Q: What is the target, and how does the starting design sit on it?

A: The target is a DUF2750 domain-containing protein from Gammaproteobacteria, possibly a single domain: MKTDQPSDISDKKMEQNFKKNYQDFIENVLHTQKVWGLQCAEGWAVCESNDYKDKEVLLFWSDENKAKKLAIDEWADYQPMMIEIDVFIDSWLHGMDEDGIYVGVDWGTDLDGVEIEPVVLIDDLLDD

The binder is a nanobody, numbered sequentially along its chain: EVQLVESGGGLVQAGGSLRLSCVASGITLFNPELAWYRQPPGNERDWVATINVLSTHYADSVKGRFTVSRDNAKNTLYLQMNSLEPEDTATYYCWDKYRDIWGQGTLVTVSS

Here is the predicted structure of the unmutated complex.
């Protein structure tokens, strides 16, 4: 079927891709028991939320290569770092919840995707 | 085994500055939430500062004078202490909240 409809169809495809990326992240992380971030000496890969005014999104990936693809431009000096799932849940997500930071997972170079509260991601990882 | 080791304490004149370091060994990744506490002579251990993922928090007595920071590449937590006062005299400890472990402490003495 041709998908040359107006922006409504493009928006629905984008939403479907975001949900797929989120679900794939959950599945992959539960399988490998590992999460990947990007870090430099002073901090981690963070950007402004696309969905919420004055909020920040901290980024994570389900595998090293996905994270490495984002080590470009302003993040060119950042390095992938591995976080074990227990540490991710018990330390990172809880600390981010205290800071009011949203989580972005398996985002690509367009820096867009699902933005989720840390406590919701904790629930999804524990409820498999 | 994960161990925290503080350093940088010493004797300093009132109004002076010191930078304390807390280095983690036995791991390659420092947890994001860390804190500094201090124990003045003959007193209980008091909270000084906390660093979280993107935020820092300070006890009222040190706001504007102390700054907490980290260096992920060195697994090191810092406490920059400026405008020191005699009441800042204490043994300073770092704390890893997730692991619930403490360093052995570094003594800071501020003379008048």

The binder's CDR1 and CDR3 lie against a helical stretch of the target around S91 and W92. CDR2 meets the target's D99 and I101, while framework residues R70 and N72 rest on the target's W44. All structures and binding outcomes here are computational estimates, not measurements.

Q: The binder's P32 packs against the target's S91 and W92. Should P to G at position 32 bind worse than the parent sequence, the best design so far?

A: Yes, it is predicted to bind far worse, and no reliable pose emerges. Glycine probably gives up the ring's packing and loosens CDR1.

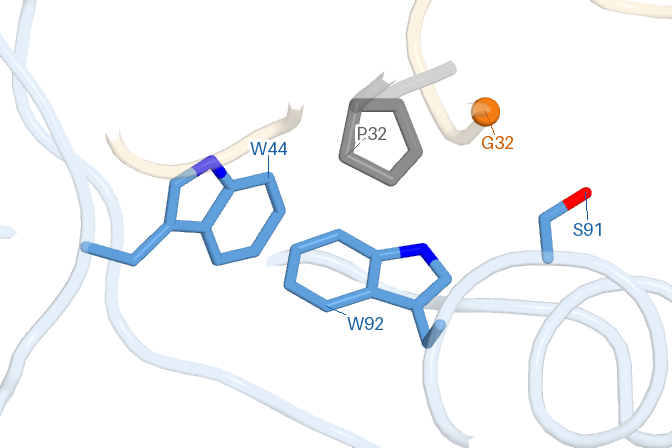
P to G at position 32 near the target's S91 and W92, with the old side chain gray, the new one orange and target residues blue. These views use one predicted model apiece and draw its polar contacts as dashes; only those that persist from model to model count as bonds in the text.

Q: In CDR2, L54 lies against the target's E56 and I101, and its backbone hydrogen-bonds to D99. Would I regret ordering L to K at position 54?

A: Probably; predicted binding is much weaker, with no dependable pose. Lysine could pair with E56, but its charge may suit the greasy I101 poorly.

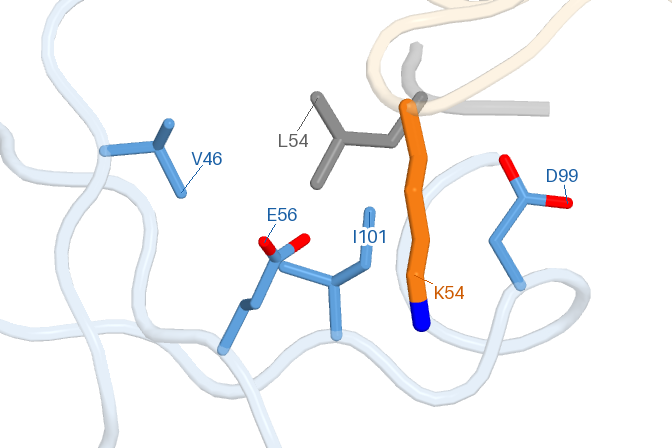
L to K at position 54, with the target's E56, D99 and I101.

Q: Does P to H at position 32, replacing the proline beside the target's S91 and W92, outperform the parent sequence?

A: No, it is predicted to underperform badly and finds no settled placement. Histidine's polar ring apparently cannot stand in for proline.

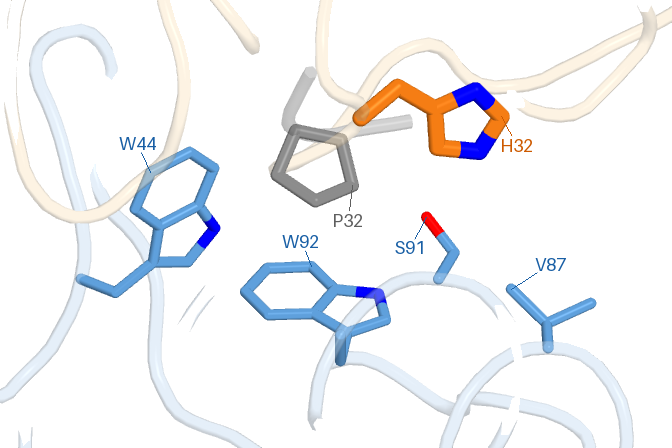
P to H at position 32, laid onto the parent's pose by the target's S91 and W92.

Q: In CDR3, Y98 covers the target's V87, D90 and S91. Does Y to R at position 98 damage the interface?

A: Yes, predicted binding suffers greatly, and the pose becomes uncertain. Despite the acidic D90, this patch may need a flat ring more than a positive charge.

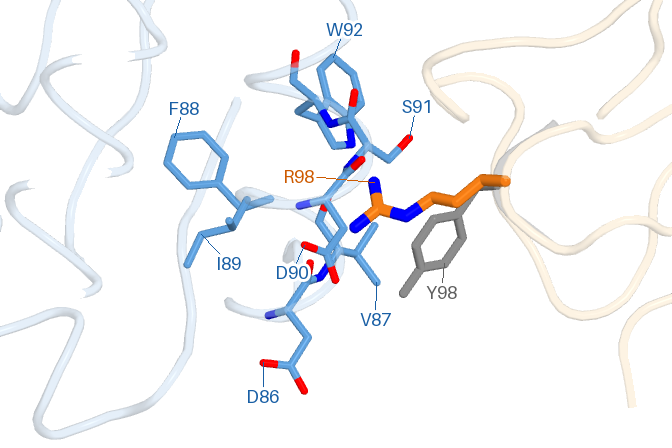
Y to R at position 98, laid onto the parent's pose by the target's V87, D90 and S91.

Q: What is the expected outcome of P to Y at position 32, again beside the target's S91 and W92?

A: Probably improved binding, and this becomes the parent sequence. Y32 packs along the target's W92, G95, M96, D99 and I101, hydrogen-bonding to D99 and, through its backbone, to S91. The binder's N52 loses contact with G95, while its V53 gains the target's L58 and W92. Tyrosine seems long enough to span the nonpolar surface and reach the acid.

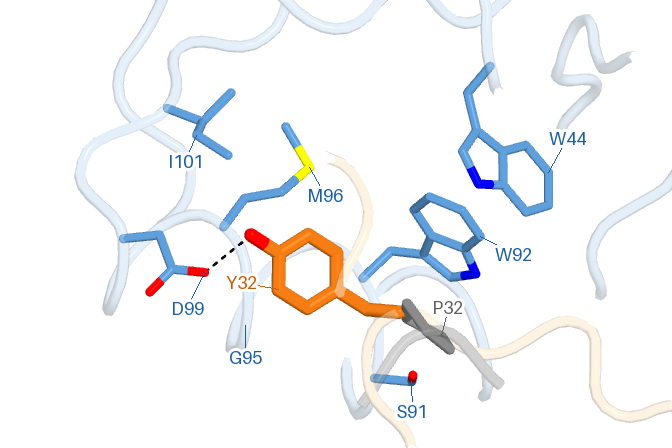
P to Y at position 32, with the target's W92, G95, M96 and D99.

Q: With Y32 on the target's W92 and bonded to D99, what impact does Y to F at position 32 have?

A: Predicted binding strength drops sharply, leaving no trustworthy pose. Only the hydroxyl is removed, which suggests that its bond to D99 anchors the ring.

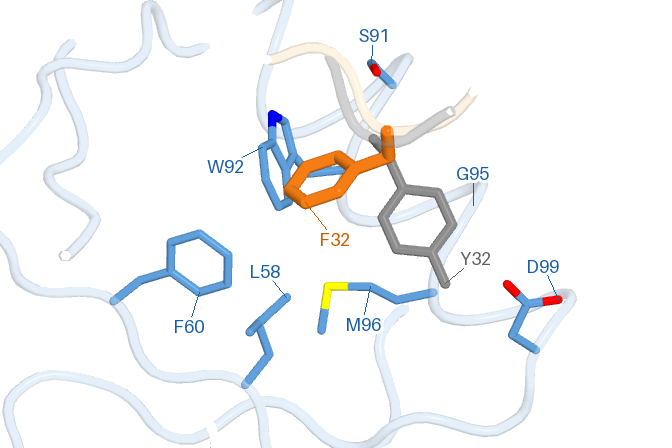
Y to F at position 32, laid onto the parent's pose by the target's W92, M96 and D99.

Q: The binder's N52 hydrogen-bonds to the target's D99. Should N to R at position 52 bind worse than the parent sequence?

A: No, it should bind better by prediction, and it is carried forward. R52 forms salt bridges with the target's E98 and D99, and an unfavorable approach between the binder's E33 and D99 disappears. A long, positive side chain likely complements these neighboring acids.

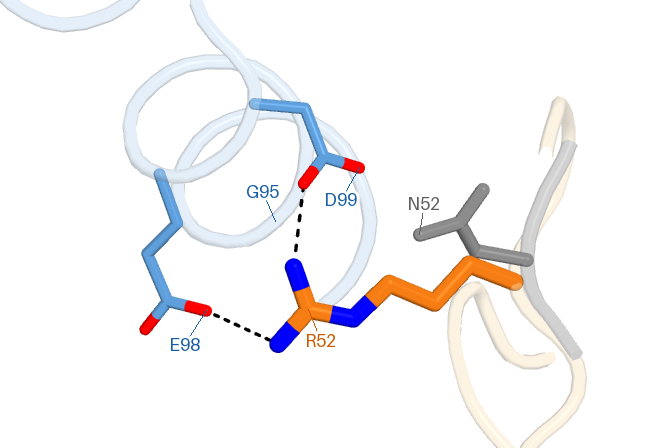
N to R at position 52, with the target's E98 and D99.

Q: In CDR1, F30 rests on the target's M81, with a backbone hydrogen bond to W92. Is F to Y at position 30 an order I'd regret?

A: Not really; predicted binding is about the same, so the parent sequence stays. Y30 keeps those contacts and adds the target's I83 and V87, to no evident benefit.

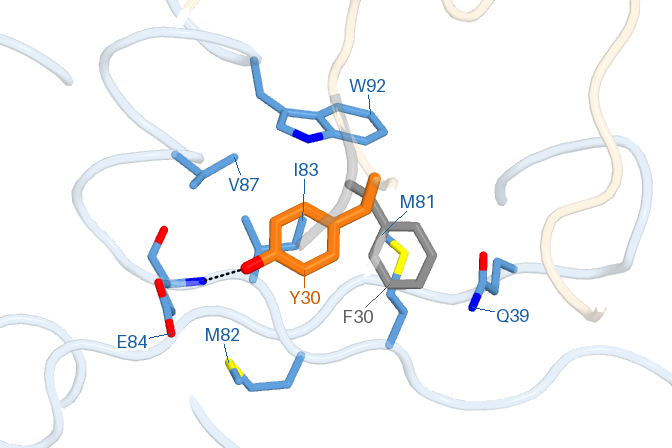
F to Y at position 30, with the target's M81, I83, V87 and W92.

Q: The binder's L29 has no consistent target contact, while Y98 covers the target's V87, D90 and S91. Does L to M at position 29 with Y to R at position 98 outperform the parent sequence?

A: No, the prediction is far worse, without a credible pose. Arginine 98 was costly alone, making it the likelier cause; methionine's effect is unknown.

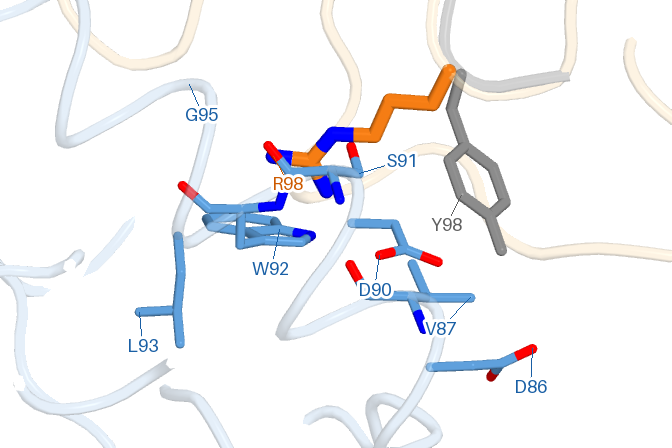
Y to R at position 98, laid onto the parent's pose by the target's D86, V87, D90 and S91.

Q: F30 sits on the target's M81, and N31 grazes its S91 and W92. Does F to Y at position 30 with N to T at position 31 damage the interface?

A: No, predicted binding benefits, and both mutations are kept. Y30 now packs against the target's Q39 and hydrogen-bonds to it, while T31 only brushes V87, S91 and W92. Since Y30 alone was neutral, threonine appears to matter, perhaps by shaping the loop.

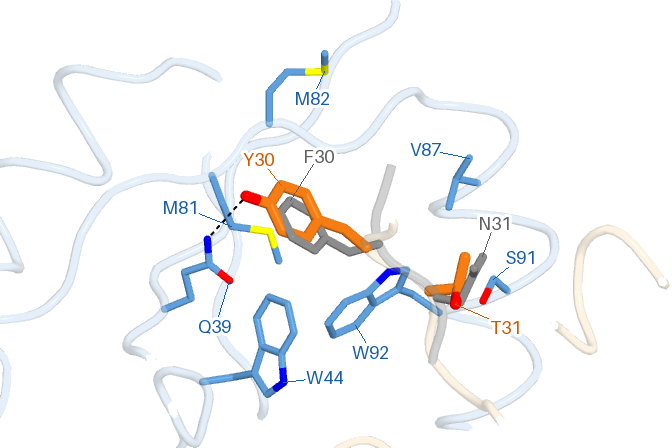
F to Y at position 30 and N to T at position 31, with the target's Q39, M81 and W92.

Q: L54 now nestles among the target's V46, E56, L58 and I101. Y98 covers V87, D90 and S91 and hydrogen-bonds to D86. What is expected of L to Q at position 54 with Y to Q at position 98?

A: Probably much diminished binding. Q54 hydrogen-bonds to the target's E56 but loses V46 and L58, and Q98 loses D86 and V87. Both give up nonpolar packing, so either could be responsible.

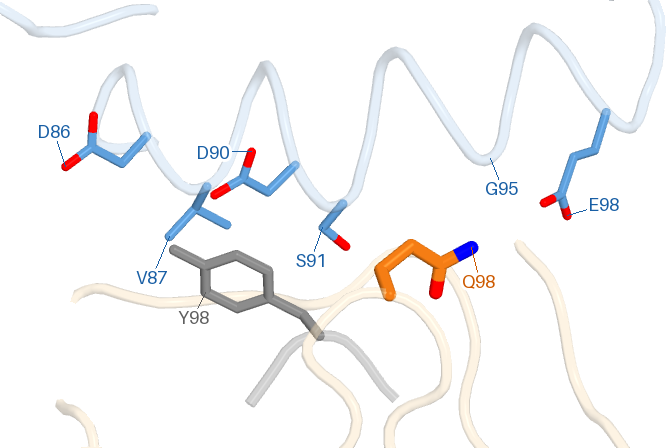
Y to Q at position 98, with the target's D86, V87, D90 and S91.

Q: Y30 touches the target's Q39, M81 and W92, and L54 lies between its V46, E56, L58 and I101. What is the impact of Y to P at position 30 with L to D at position 54?

A: Computed binding strength falls steeply, and no clear pose remains. Proline may distort CDR1, and aspartate may repel the target's E56; the effects cannot be separated.

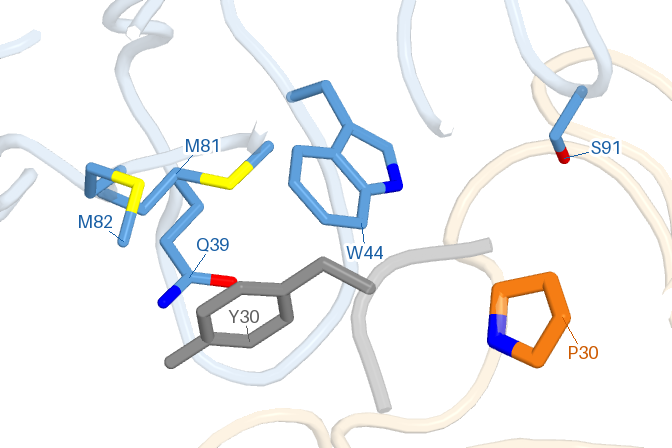
Y to P at position 30, laid onto the parent's pose by the target's Q39 and M81.

Q: Y98 spans the target's D86, V87, D90 and S91. Should Y to G at position 98 bind worse than the parent sequence?

A: Yes, far worse in the prediction. G98 merely skims the target's S91. The binder's R99 moves against V87, and its L54 loses V46. This lone mutation suggests that the tyrosine supplies substantial packing.

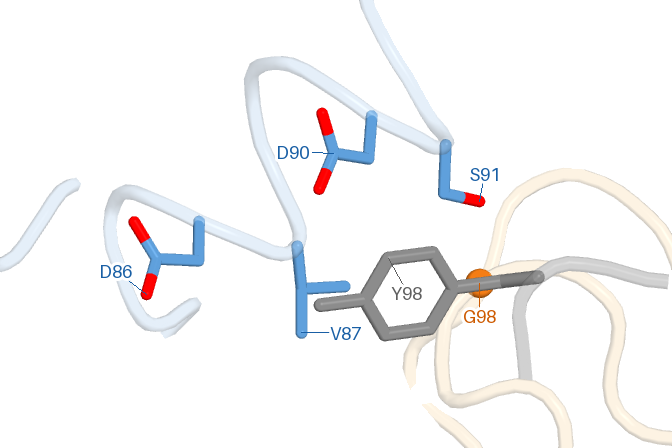
Y to G at position 98, with the target's D86, V87, D90 and S91.

Q: Y30 hydrogen-bonds to the target's Q39, and Y32 reaches across W92 to D99. Would I regret Y to R at position 30 with Y to V at position 32?

A: Probably; modelled binding gets much worse, and the pose is unresolved. Valine cannot reach the target's D99, which could be explanation enough, though arginine may contribute.

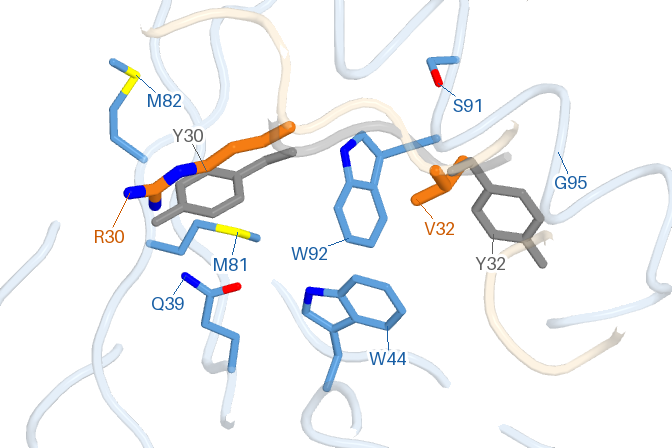
Y to R at position 30 and Y to V at position 32, with the target's Q39, M81 and W92.

Q: Y32 and Y98 both touch the target's S91, bonding to D99 and D86 respectively. Does Y to I at position 32 with Y to A at position 98 outperform the parent sequence?

A: No, it is predicted to fall far short, with no convincing pose. Each mutation removes a ring and a hydroxyl, so both plausibly hurt.

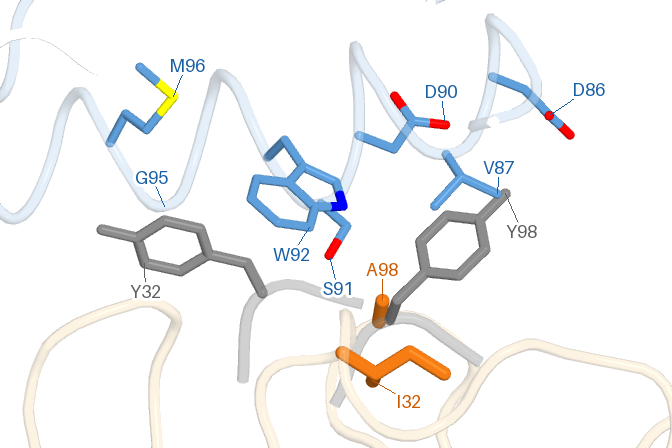
Y to I at position 32 and Y to A at position 98, laid onto the parent's pose by the target's D90, S91 and W92.

Q: V53 fits against the target's W44, L58 and W92, and K97 lightly touches its E98. Does V to L at position 53 with K to R at position 97 damage the interface?

A: Yes, predicted binding suffers. L53 keeps the same neighbors and R97 makes a salt bridge with the target's E98, but the binder's N72 loses its packing against W44. The larger leucine may crowd that region, although neither mutation is isolated.

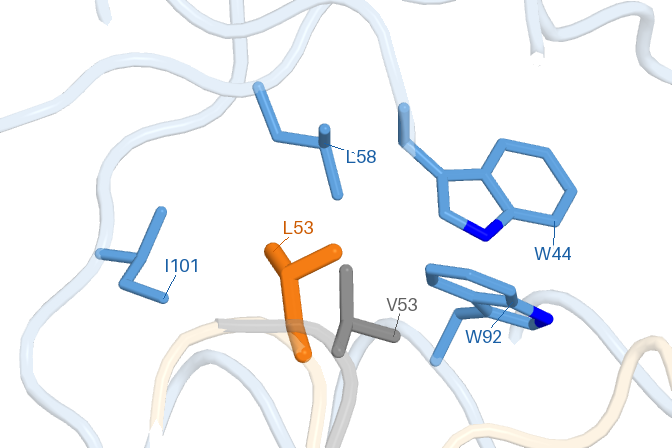
V to L at position 53, with the target's W44, L58 and W92.

Q: Y30 contacts the target's Q39, M81 and W92, while the binder's R99 just grazes V87. What is expected of Y to N at position 30 with R to Y at position 99?

A: Probably improved binding, and both are carried forward. N30 gives up the target's Q39, keeps M81 and W92, and hydrogen-bonds to the backbone of M82. Y99 still only grazes V87. A short amide may suit the exposed strand backbone, but neither mutation can take sole credit.

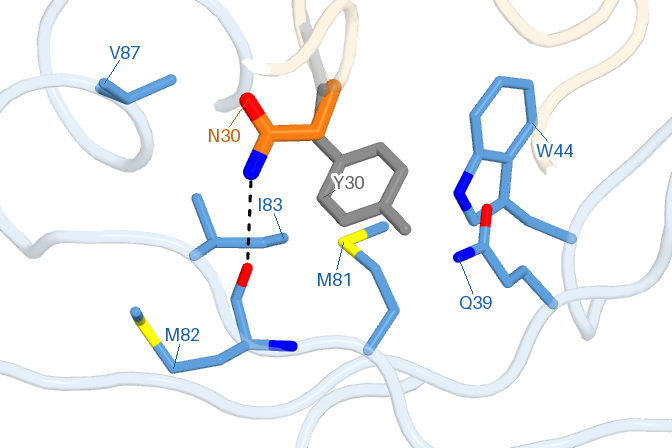
Y to N at position 30, with the target's Q39, M81 and M82.

Q: Which design is best overall?

A: It carries N30, T31, Y32, R52 and Y99, and is predicted to bind far better than the start, with a confidently modelled interface: EVQLVESGGGLVQAGGSLRLSCVASGITLNTYELAWYRQPPGNERDWVATIRVLSTHYADSVKGRFTVSRDNAKNTLYLQMNSLEPEDTATYYCWDKYYDIWGQGTLVTVSS

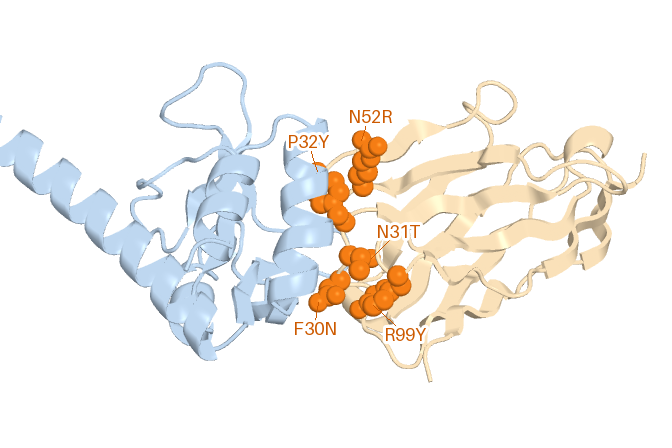
The final complex, with the target pale blue, the binder pale orange and side chains that differ from the start as orange spheres.

Q: What does this target want from a binder?

A: The predictions favor tyrosine at binder position 32, lying across the target's W92 and M96 and bonding to D99, and another at 98, covering D86, V87, D90 and S91. They favor arginine at 52 for the target's acidic E98 and D99, with the binder's K97 also pairing with E98.

Nonpolar V53 and L54 suit the target's hydrophobic patch of W44, V46, L58 and I101, and framework R70 and N72 hold its edge at W44. Position 30 accepts an aromatic ring or asparagine, each keeping a backbone bond to the target's W92. T31 and Y99 accompany predicted gains despite little direct contact.

The predictions argue against losing the hydroxyl at 32, replacing the ring at 98, or putting charged or polar residues at 54. Even on this acidic target, added positive charge is favored only selectively: it helps at 52, but hurts where it replaces packing at 54 or 98.